# Editing a nanobody against a plasmid stabilization protein

The nanobody covers a surface formed by helices and a short stretch of strand on its target, a plasmid stabilization protein from Pseudomonadota. Nonpolar and charged side chains lie side by side there. All structures and binding effects described here are computed predictions, not measurements.

Target sequence: MSAVHWTDEALACLEELHAHIGSVDPAAAARMIERLLARTRQLPDHPLSGRTVPDYRRADLRELLERPYRIIYRVSPGQIEIITIKHYRQRLPHQPEALARSTDAN

Starting nanobody: ELQLVESGGGLVQAGGSLTVSCAASGRHFFIPEMGWSRQAPGKERELVAVIRMDGSTNYADTVKGRFTISRDNAKNTLYLQMNSLKPEDTAMYYCAALVLNRVLETYWGQGTQVTVSG

Folding the sequences together gives this model.
């Protein structure tokens, strides 16, 4: 069973989307956080259940989809790291090493 | 590290009411779920009620209609309003919270005693 660790970037993404949605609808913001966290609960038992991120050719970089977000994570021995959460419309950086330092690009 | 501190327990007459509370303090990003469990002497701990960030709740059958769980998300404070108390409600009441800090894990409080005299 693999431990799930959240990067600072992933946590910041959760806080940002919670604040954004919550400015209009606090209950919807709570539900979105709950959906995203619930989506990751399968990972300790099924670390490879997400598909590989199609933008990269890396077996260890995977994603779970929870509309409208992509939960991008890395698998290593005994550990899962939630790297970032991206909206479907956001572009991913060319190099996967930049995922944890991503900025919104137009 | 997050800490959970229960309060509000005490002695109450059967048929009476009591509110217990639980304050969460310390570093965290989200607390998606909080709940109450209880343990009577010589018995296993049992789930009493849970509440999620969105306000949805679930109750043990033994307390439905008598107990109400609520939470203040801004203060991360959990409440259990207990009405129509019975001697069989006598137990140590424990707060629990599912907490995201850098890992999603469950924390428990030390408990608060509720004693219902017949």
């Amino acid at each position: 069973m693999s431990a799930v660790h959240w990067t600072d970037e992933a946590l910041a993404c959760l806080e940002e989307l919670h604040a954004h949605i919550g400015s209009v609808d606090p209950a919807a913001a709570a539900r979105m956080i709950e959906r995203l966290l619930a989506r990751t609960r399968q990972l300790p038992d099924h670390p490879l259940s997400g598909r590989t991120v199609p933008d990269y050719r890396r077996a260890d970089l995977r994603e779970l989809l929870e509309r409208p977000y992509r939960i991008i994570y890395r698998v290593s021995p005994g550990q899962i790291e939630i790297i970032t959460i991206k909206h479907y419309r956001q572009r991913l950086p060319h190099q996967p090493e930049a995922l944890a330092r991503s900025t919104d690009a137009n | 590290e997050l800490q959970l501190v229960e309060s509000g327990g005490g002695l109450v007459q059967a048929g009476g009411s009591l509110t217990v509370s639980c304050a969460a303090s310390g570093r965290h990003f989200f607390i998606p779920e909080m709940g109450w469990s209880r343990q009577a002497p010589g018995k296993e701990r049992e789930l009493v009620a849970v509440i999620r960030m969105d306000g949805s709740t679930n109750y043990a059958d033994t307390v439905k209609g008598r107990f109400t769980i609520s939470r203040d998300n801004a203060k991360n404070t959990l409440y259990l309003q207990m009405n129509s108390l019975k001697p069989e409600d006598t137990a140590m009441y424990y707060c629990a919270a599912l907490v995201l800090n850098r890992v999603l894990e469950t924390y428990w409080g030390q408990g608060t005693q509720v004693t219902v005299s017949g």

Residues are numbered sequentially along each chain, not by an antibody scheme. Each candidate is made by editing the incumbent, the best binder so far.

## Met53 to Leu

In the binder's CDR2, Met53 rests against target Ala30, Ile33 and Glu34, with a backbone hydrogen bond to Glu34. Is leucine tolerated without loss of predicted affinity?

Prediction: No, affinity falls sharply. Leucine keeps the hydrogen bond but stops packing against Glu34, and binder Leu100 loses target Leu37. In this background, the branched side chain may shift how the binder sits.

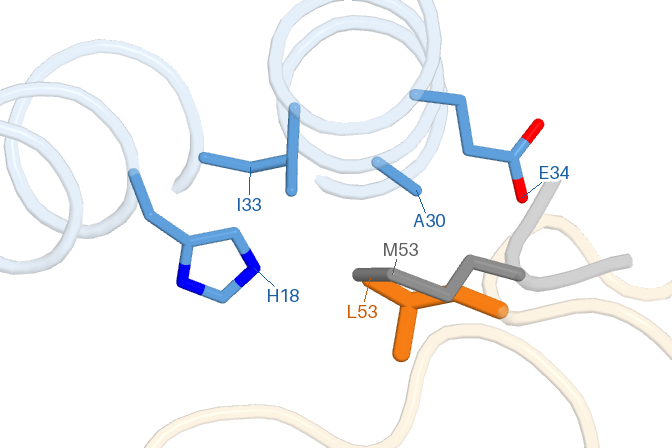
Met53 to Leu beside target His18, Ala30, Ile33 and Glu34, with the old side chain gray, the new one orange and target residues blue. Dashes in these pictures mark polar contacts in a single prediction; the text counts only contacts that most of the models share.

## Phe29 to Val and Arg102 to Val

Phe29 in CDR1 touches target Leu11 and Glu15. Arg102 in CDR3 has a backbone hydrogen bond with target Trp6 and a salt bridge with Asp8. Say both become valine: gain, loss or no real change in modelled binding?

Prediction: No real change, so the incumbent stays. Val29 keeps the same partners, while Val102 retains the backbone bond and trades the salt bridge for contact with target His5. Neither original side chain seems essential, though the edits could offset each other.

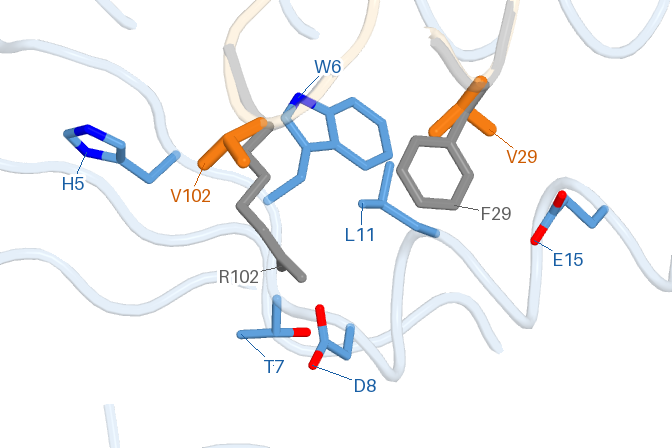
Phe29 to Val and Arg102 to Val, with target His5, Trp6, Asp8, Leu11 and Glu15.

## Leu100 to Tyr

Leu100 in CDR3 nestles among target Trp6, Leu11 and Leu37. Is it correct to expect the tyrosine candidate to outperform the incumbent?

Prediction: Incorrect; it does far worse. The binder cannot be placed reliably on the target. Tyrosine's long ring and hydroxyl probably fit poorly in this nonpolar space.

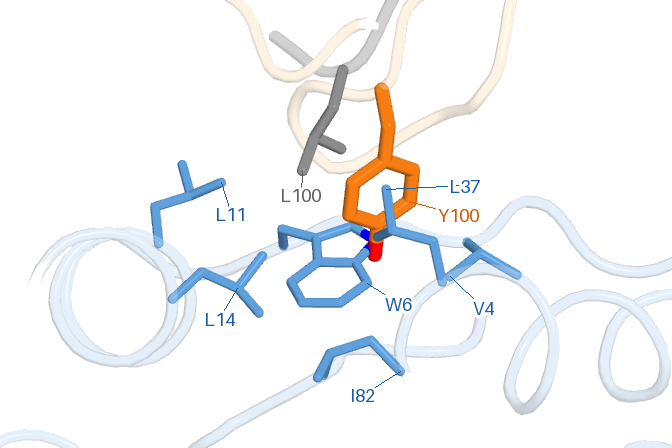
Leu100 to Tyr, overlaid on the incumbent's pose, with target Trp6, Leu11, Leu14 and Leu37.

## Phe30 to Ser and Asn101 to Arg

Phe30 in CDR1 lies against target Leu14, Glu15, His18 and Ile33, while Asn101 in CDR3 only grazes target Leu11. Are serine and arginine, respectively, tolerated without loss of computed affinity?

Prediction: No, the loss is large, and no dependable binding arrangement emerges. Removing the ring is a plausible cause, but its effect cannot be separated from the arginine's.

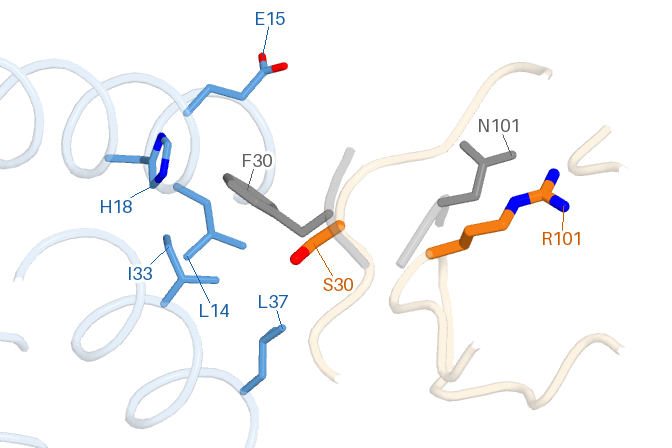
Phe30 to Ser and Asn101 to Arg, overlaid on the incumbent's pose, with target Leu14, Glu15, His18 and Ile33.

## Phe30 to Ile

Say binder Phe30, which spans target Leu14, Glu15, His18 and Ile33, becomes isoleucine. Gain, loss or no real change in predicted binding?

Prediction: A large loss. Isoleucine reaches only Leu14. Binder Phe29 also leaves target Leu11 and Glu15, and binder Asp54 loses its backbone hydrogen bond to target Glu34. Being nonpolar is apparently not enough, and the broad ring may help seat its neighbours.

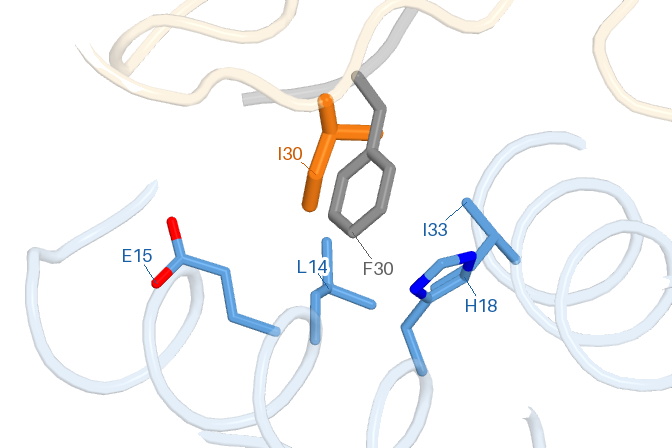
Phe30 to Ile, with target Leu14, Glu15, His18 and Ile33.

## Met53 to His

Binder Met53 lies along target Ala30, Ile33 and Glu34. Is it correct to expect histidine here to beat the incumbent?

Prediction: Incorrect; the candidate falls far behind, and its placement is uncertain. A rigid, polar ring is probably a poor substitute for a flexible, nonpolar chain against alanine and isoleucine.

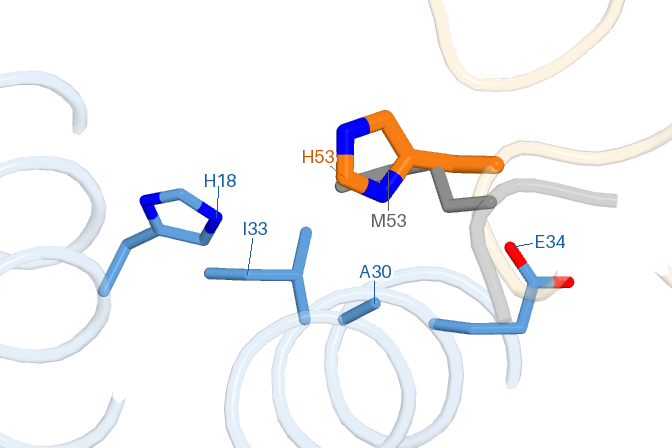
Met53 to His, with target His18, Ala30, Ile33 and Glu34.

## Phe30 to Asp

Can aspartate replace binder Phe30 against target Leu14, Glu15, His18 and Ile33 without loss of modelled affinity?

Prediction: No, affinity drops steeply, leaving no trustworthy view of the contacts. Aspartate would remove nonpolar surface and bring a negative charge near Glu15, and both changes are likely costly.

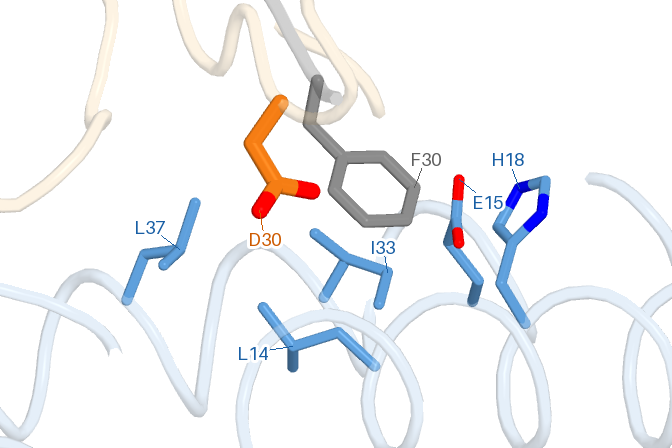
Phe30 to Asp, overlaid on the incumbent's pose, with target Leu14, Glu15, His18 and Ile33.

## Phe30 to Lys

Say lysine takes the place of binder Phe30 on that same patch, which includes target Glu15. Gain, loss or no real change in computed binding?

Prediction: A large loss, with no well-defined pose. Any attraction to Glu15 seems unable to make up for the missing ring.

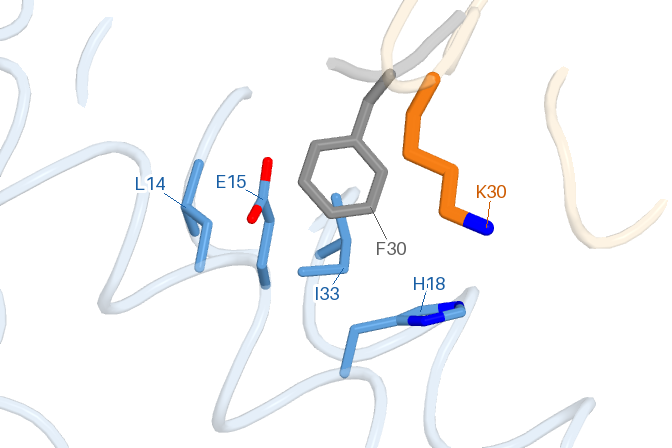
Phe30 to Lys, with target Leu14, Glu15, His18 and Ile33.

## Phe30 to Val and Leu104 to Trp

Binder Phe30 covers the patch around target Leu14, whereas Leu104 in CDR3 just brushes target Arg41. Is it correct to expect valine at 30 with tryptophan at 104 to outperform the incumbent?

Prediction: Incorrect; the pair does much worse and has no reliable placement. Valine may be too small, in keeping with the isoleucine result, but the bulky tryptophan could also contribute.

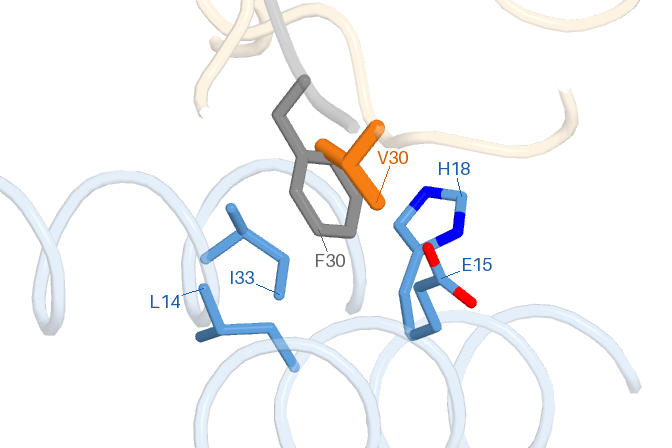
Phe30 to Val, with target Leu14, Glu15, His18 and Ile33.

## Leu104 to Val

Binder Leu104 makes only glancing contact with target Arg41. Is valine tolerated without loss of predicted affinity?

Prediction: No, much affinity is lost. Valine has no lasting target contact. Binder Met53 and Asp54 lose their backbone hydrogen bonds to target Glu34, and binder Leu100 loses target Leu37. These wider changes suggest that Leu104 helps set the shape of CDR3 or the binder's angle.

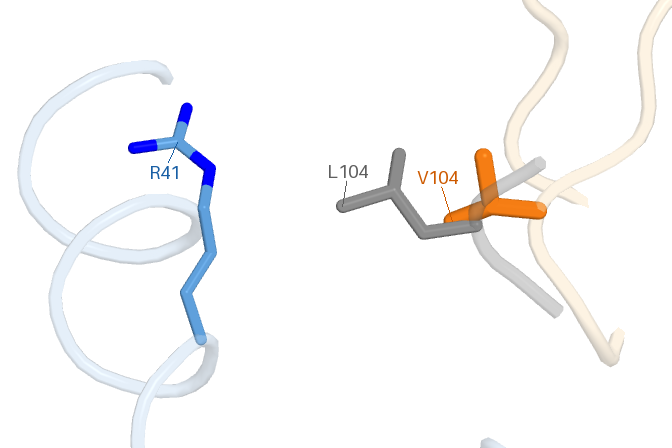
Leu104 to Val, with target Arg41.

## Leu104 to Ile

Say binder Leu104, at the edge of target Arg41, becomes isoleucine. Gain, loss or no real change in modelled binding?

Prediction: A loss, though smaller than with valine. Isoleucine holds no consistent target contact, and the same hydrogen bonds to target Glu34 disappear. Since isoleucine matches leucine in size, the position of the branch probably matters.

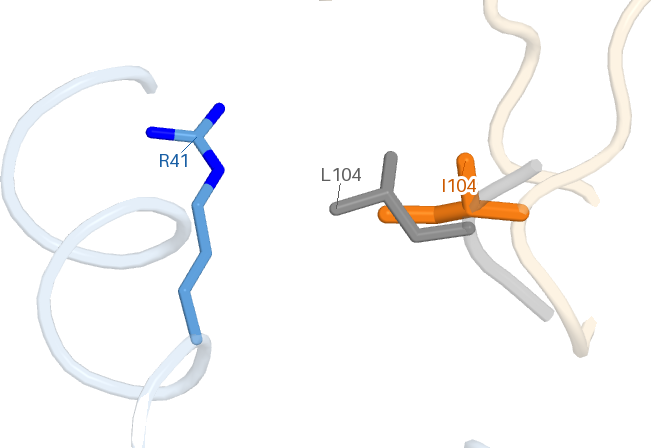
Leu104 to Ile, with target Arg41.

## Met53 to His and Arg102 to Trp

Binder Met53 meets target Ala30, Ile33 and Glu34, and binder Arg102 bonds with target Trp6 and Asp8. Is it correct to expect histidine at 53 with tryptophan at 102 to beat the incumbent?

Prediction: Incorrect; the candidate fares far worse, with its pose unresolved. Histidine alone does similar damage, so it may account for the result, and tryptophan does not rescue it.

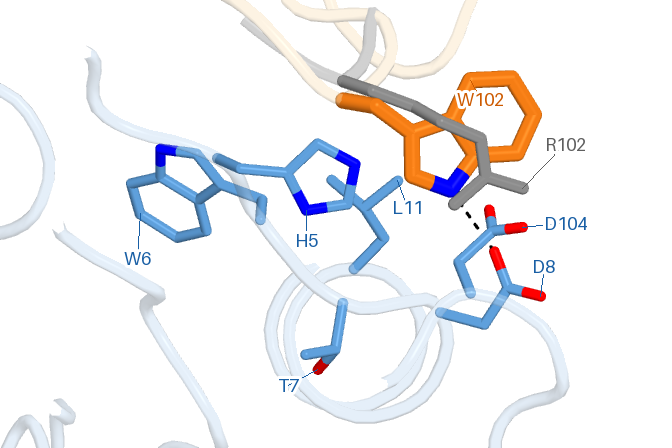
Arg102 to Trp, with target His5, Trp6, Thr7, Asp8 and Leu11.

## Pro32 to Met

Pro32 in CDR1 sits against target Leu37. Is methionine tolerated without loss of computed affinity?

Prediction: No, the loss is severe, and no convincing complex emerges. Proline may hold the loop in a useful shape, or the longer methionine may lack room.

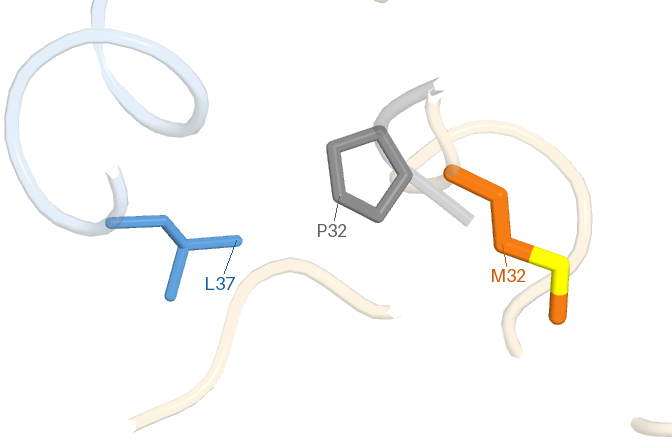
Pro32 to Met, overlaid on the incumbent's pose, with target Leu37.

## Arg52 to Lys and Val103 to Thr

Arg52 in CDR2 skims target Glu34, and Val103 in CDR3 lightly touches target Val4 and His5. Say they become lysine and threonine, respectively: gain, loss or no real change in predicted binding?

Prediction: A gain, and this candidate becomes the incumbent. Lys52 now settles against Glu34, and Thr103 against His5. Lysine may fit better beside the acidic residue, and threonine may suit its polar neighbour, but neither edit can be credited alone.

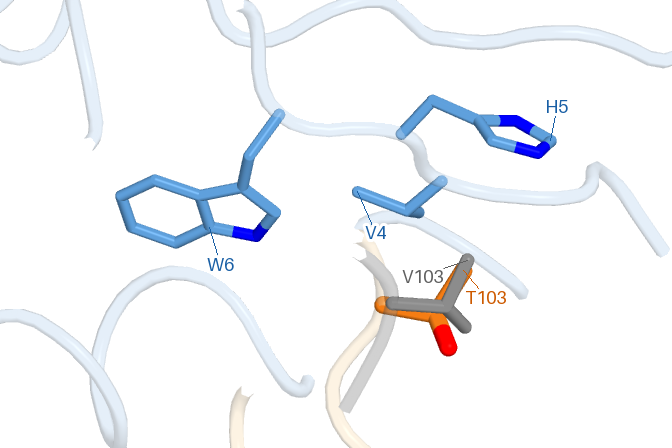
Val103 to Thr, with target Val4, His5 and Trp6.

## Asn101 to Thr

Binder Asn101 scarcely reaches target Leu11. Is it correct to expect threonine here to outperform the incumbent, which now carries Lys52 and Thr103?

Prediction: Correct; it does better, and the edit is carried forward. Threonine's contact with Leu11 is just as faint, so the contacts do not explain the gain.

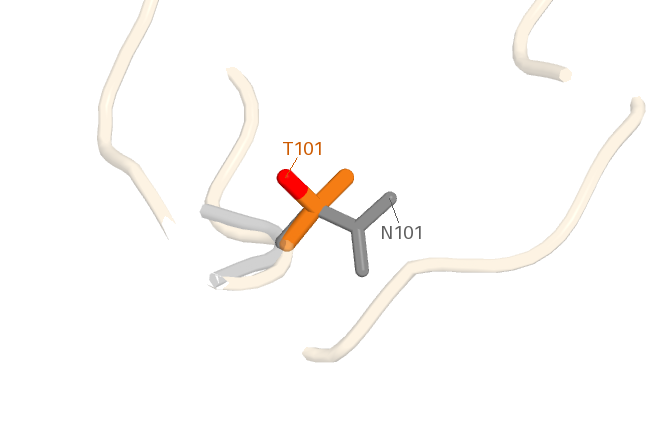
Asn101 to Thr, with no target residue near enough to be drawn.

## Asp54 to Tyr and Arg102 to Lys

Binder Asp54 touches target Arg31 and Glu34, making a backbone hydrogen bond to Glu34 despite their like charges. Binder Arg102 bonds with target Trp6 and Asp8. Are tyrosine at 54 and lysine at 102 tolerated without loss of modelled affinity?

Prediction: No, affinity falls. Tyrosine keeps the contacts, adds target Ala30 and removes the like-charge pairing, while lysine preserves the backbone bond and salt bridge. The contacts leave this loss unexplained, and either edit could be responsible.

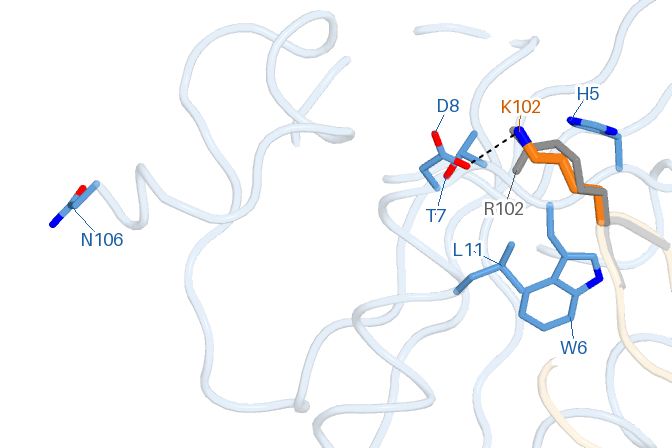
Arg102 to Lys, with target His5, Trp6, Thr7, Asp8 and Leu11.

## Met53 to Leu and Arg102 to Asp

Binder Met53 still covers target Ala30, Ile33 and Glu34, and binder Arg102 still pairs with target Trp6 and Asp8. Say they become leucine and aspartate, respectively: gain, loss or no real change in computed binding?

Prediction: No real change, and the incumbent stays. Asp102 loses the salt bridge but keeps the backbone bond. Leu53 retains all of methionine's contacts this time. Its fit apparently depends on context, whether the accompanying aspartate or the edits already adopted.

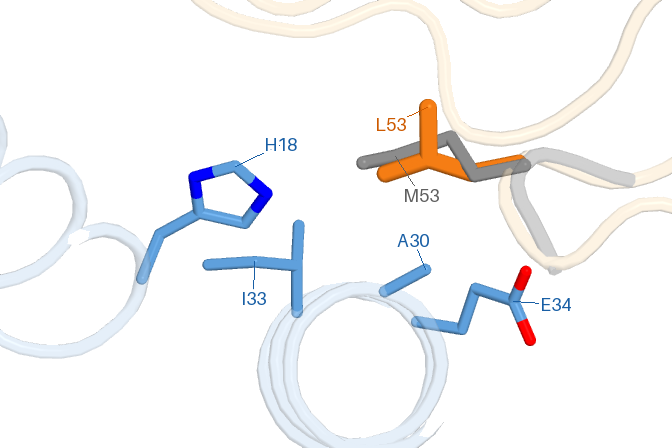
Met53 to Leu, with target His18, Ala30, Ile33 and Glu34.

## Arg52 to Lys, Asn101 to Thr and Val103 to Thr together

The best design overall carries these three edits and is predicted to bind far better than the starting nanobody. In its confidently modelled interface, binder Leu98 also rests against target Arg41, and binder Leu104 against target Leu37 and Arg41.

Final sequence: ELQLVESGGGLVQAGGSLTVSCAASGRHFFIPEMGWSRQAPGKERELVAVIKMDGSTNYADTVKGRFTISRDNAKNTLYLQMNSLKPEDTAMYYCAALVLTRTLETYWGQGTQVTVSG

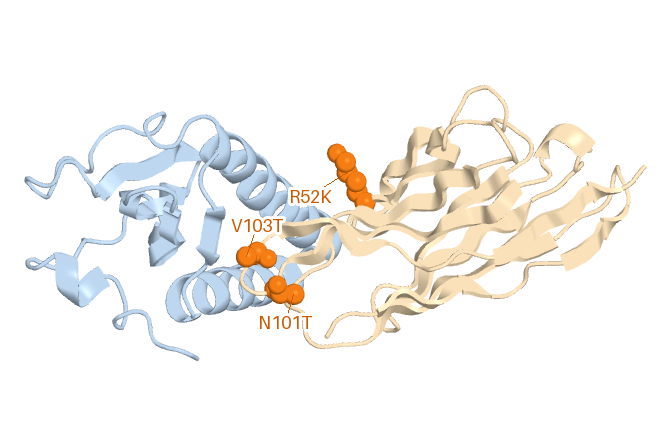
The whole final complex, with the target pale blue, the binder pale orange and side chains that differ from the start as orange spheres.

## What does this target want from a binder?

The predictions favor closely fitted nonpolar side chains on the target's helices. Binder Phe30 supplies a ring across target Leu14, Glu15, His18 and Ile33. Binder Leu100 fits among target Trp6, Leu11 and Leu37, and the binder's compact Pro32 also meets Leu37. Methionine suits binder position 53, where leucine is tolerated in only one of the contexts tried, and leucine is preferred at 104.

The favored designs also keep backbone hydrogen bonds from CDR2 to target Glu34 and from binder position 102 to target Trp6. The salt bridge to target Asp8 and the ring of binder Phe29 appear dispensable, judging from paired edits. Predicted gains come from modest edits at binder positions that start with little contact: Lys52 together with Thr103, then Thr101.

The predictions argue against small, branched or charged replacements for binder Phe30, and against methionine at 32, histidine at 53, tyrosine at 100, valine or isoleucine at 104, and the pairing of Tyr54 with Lys102.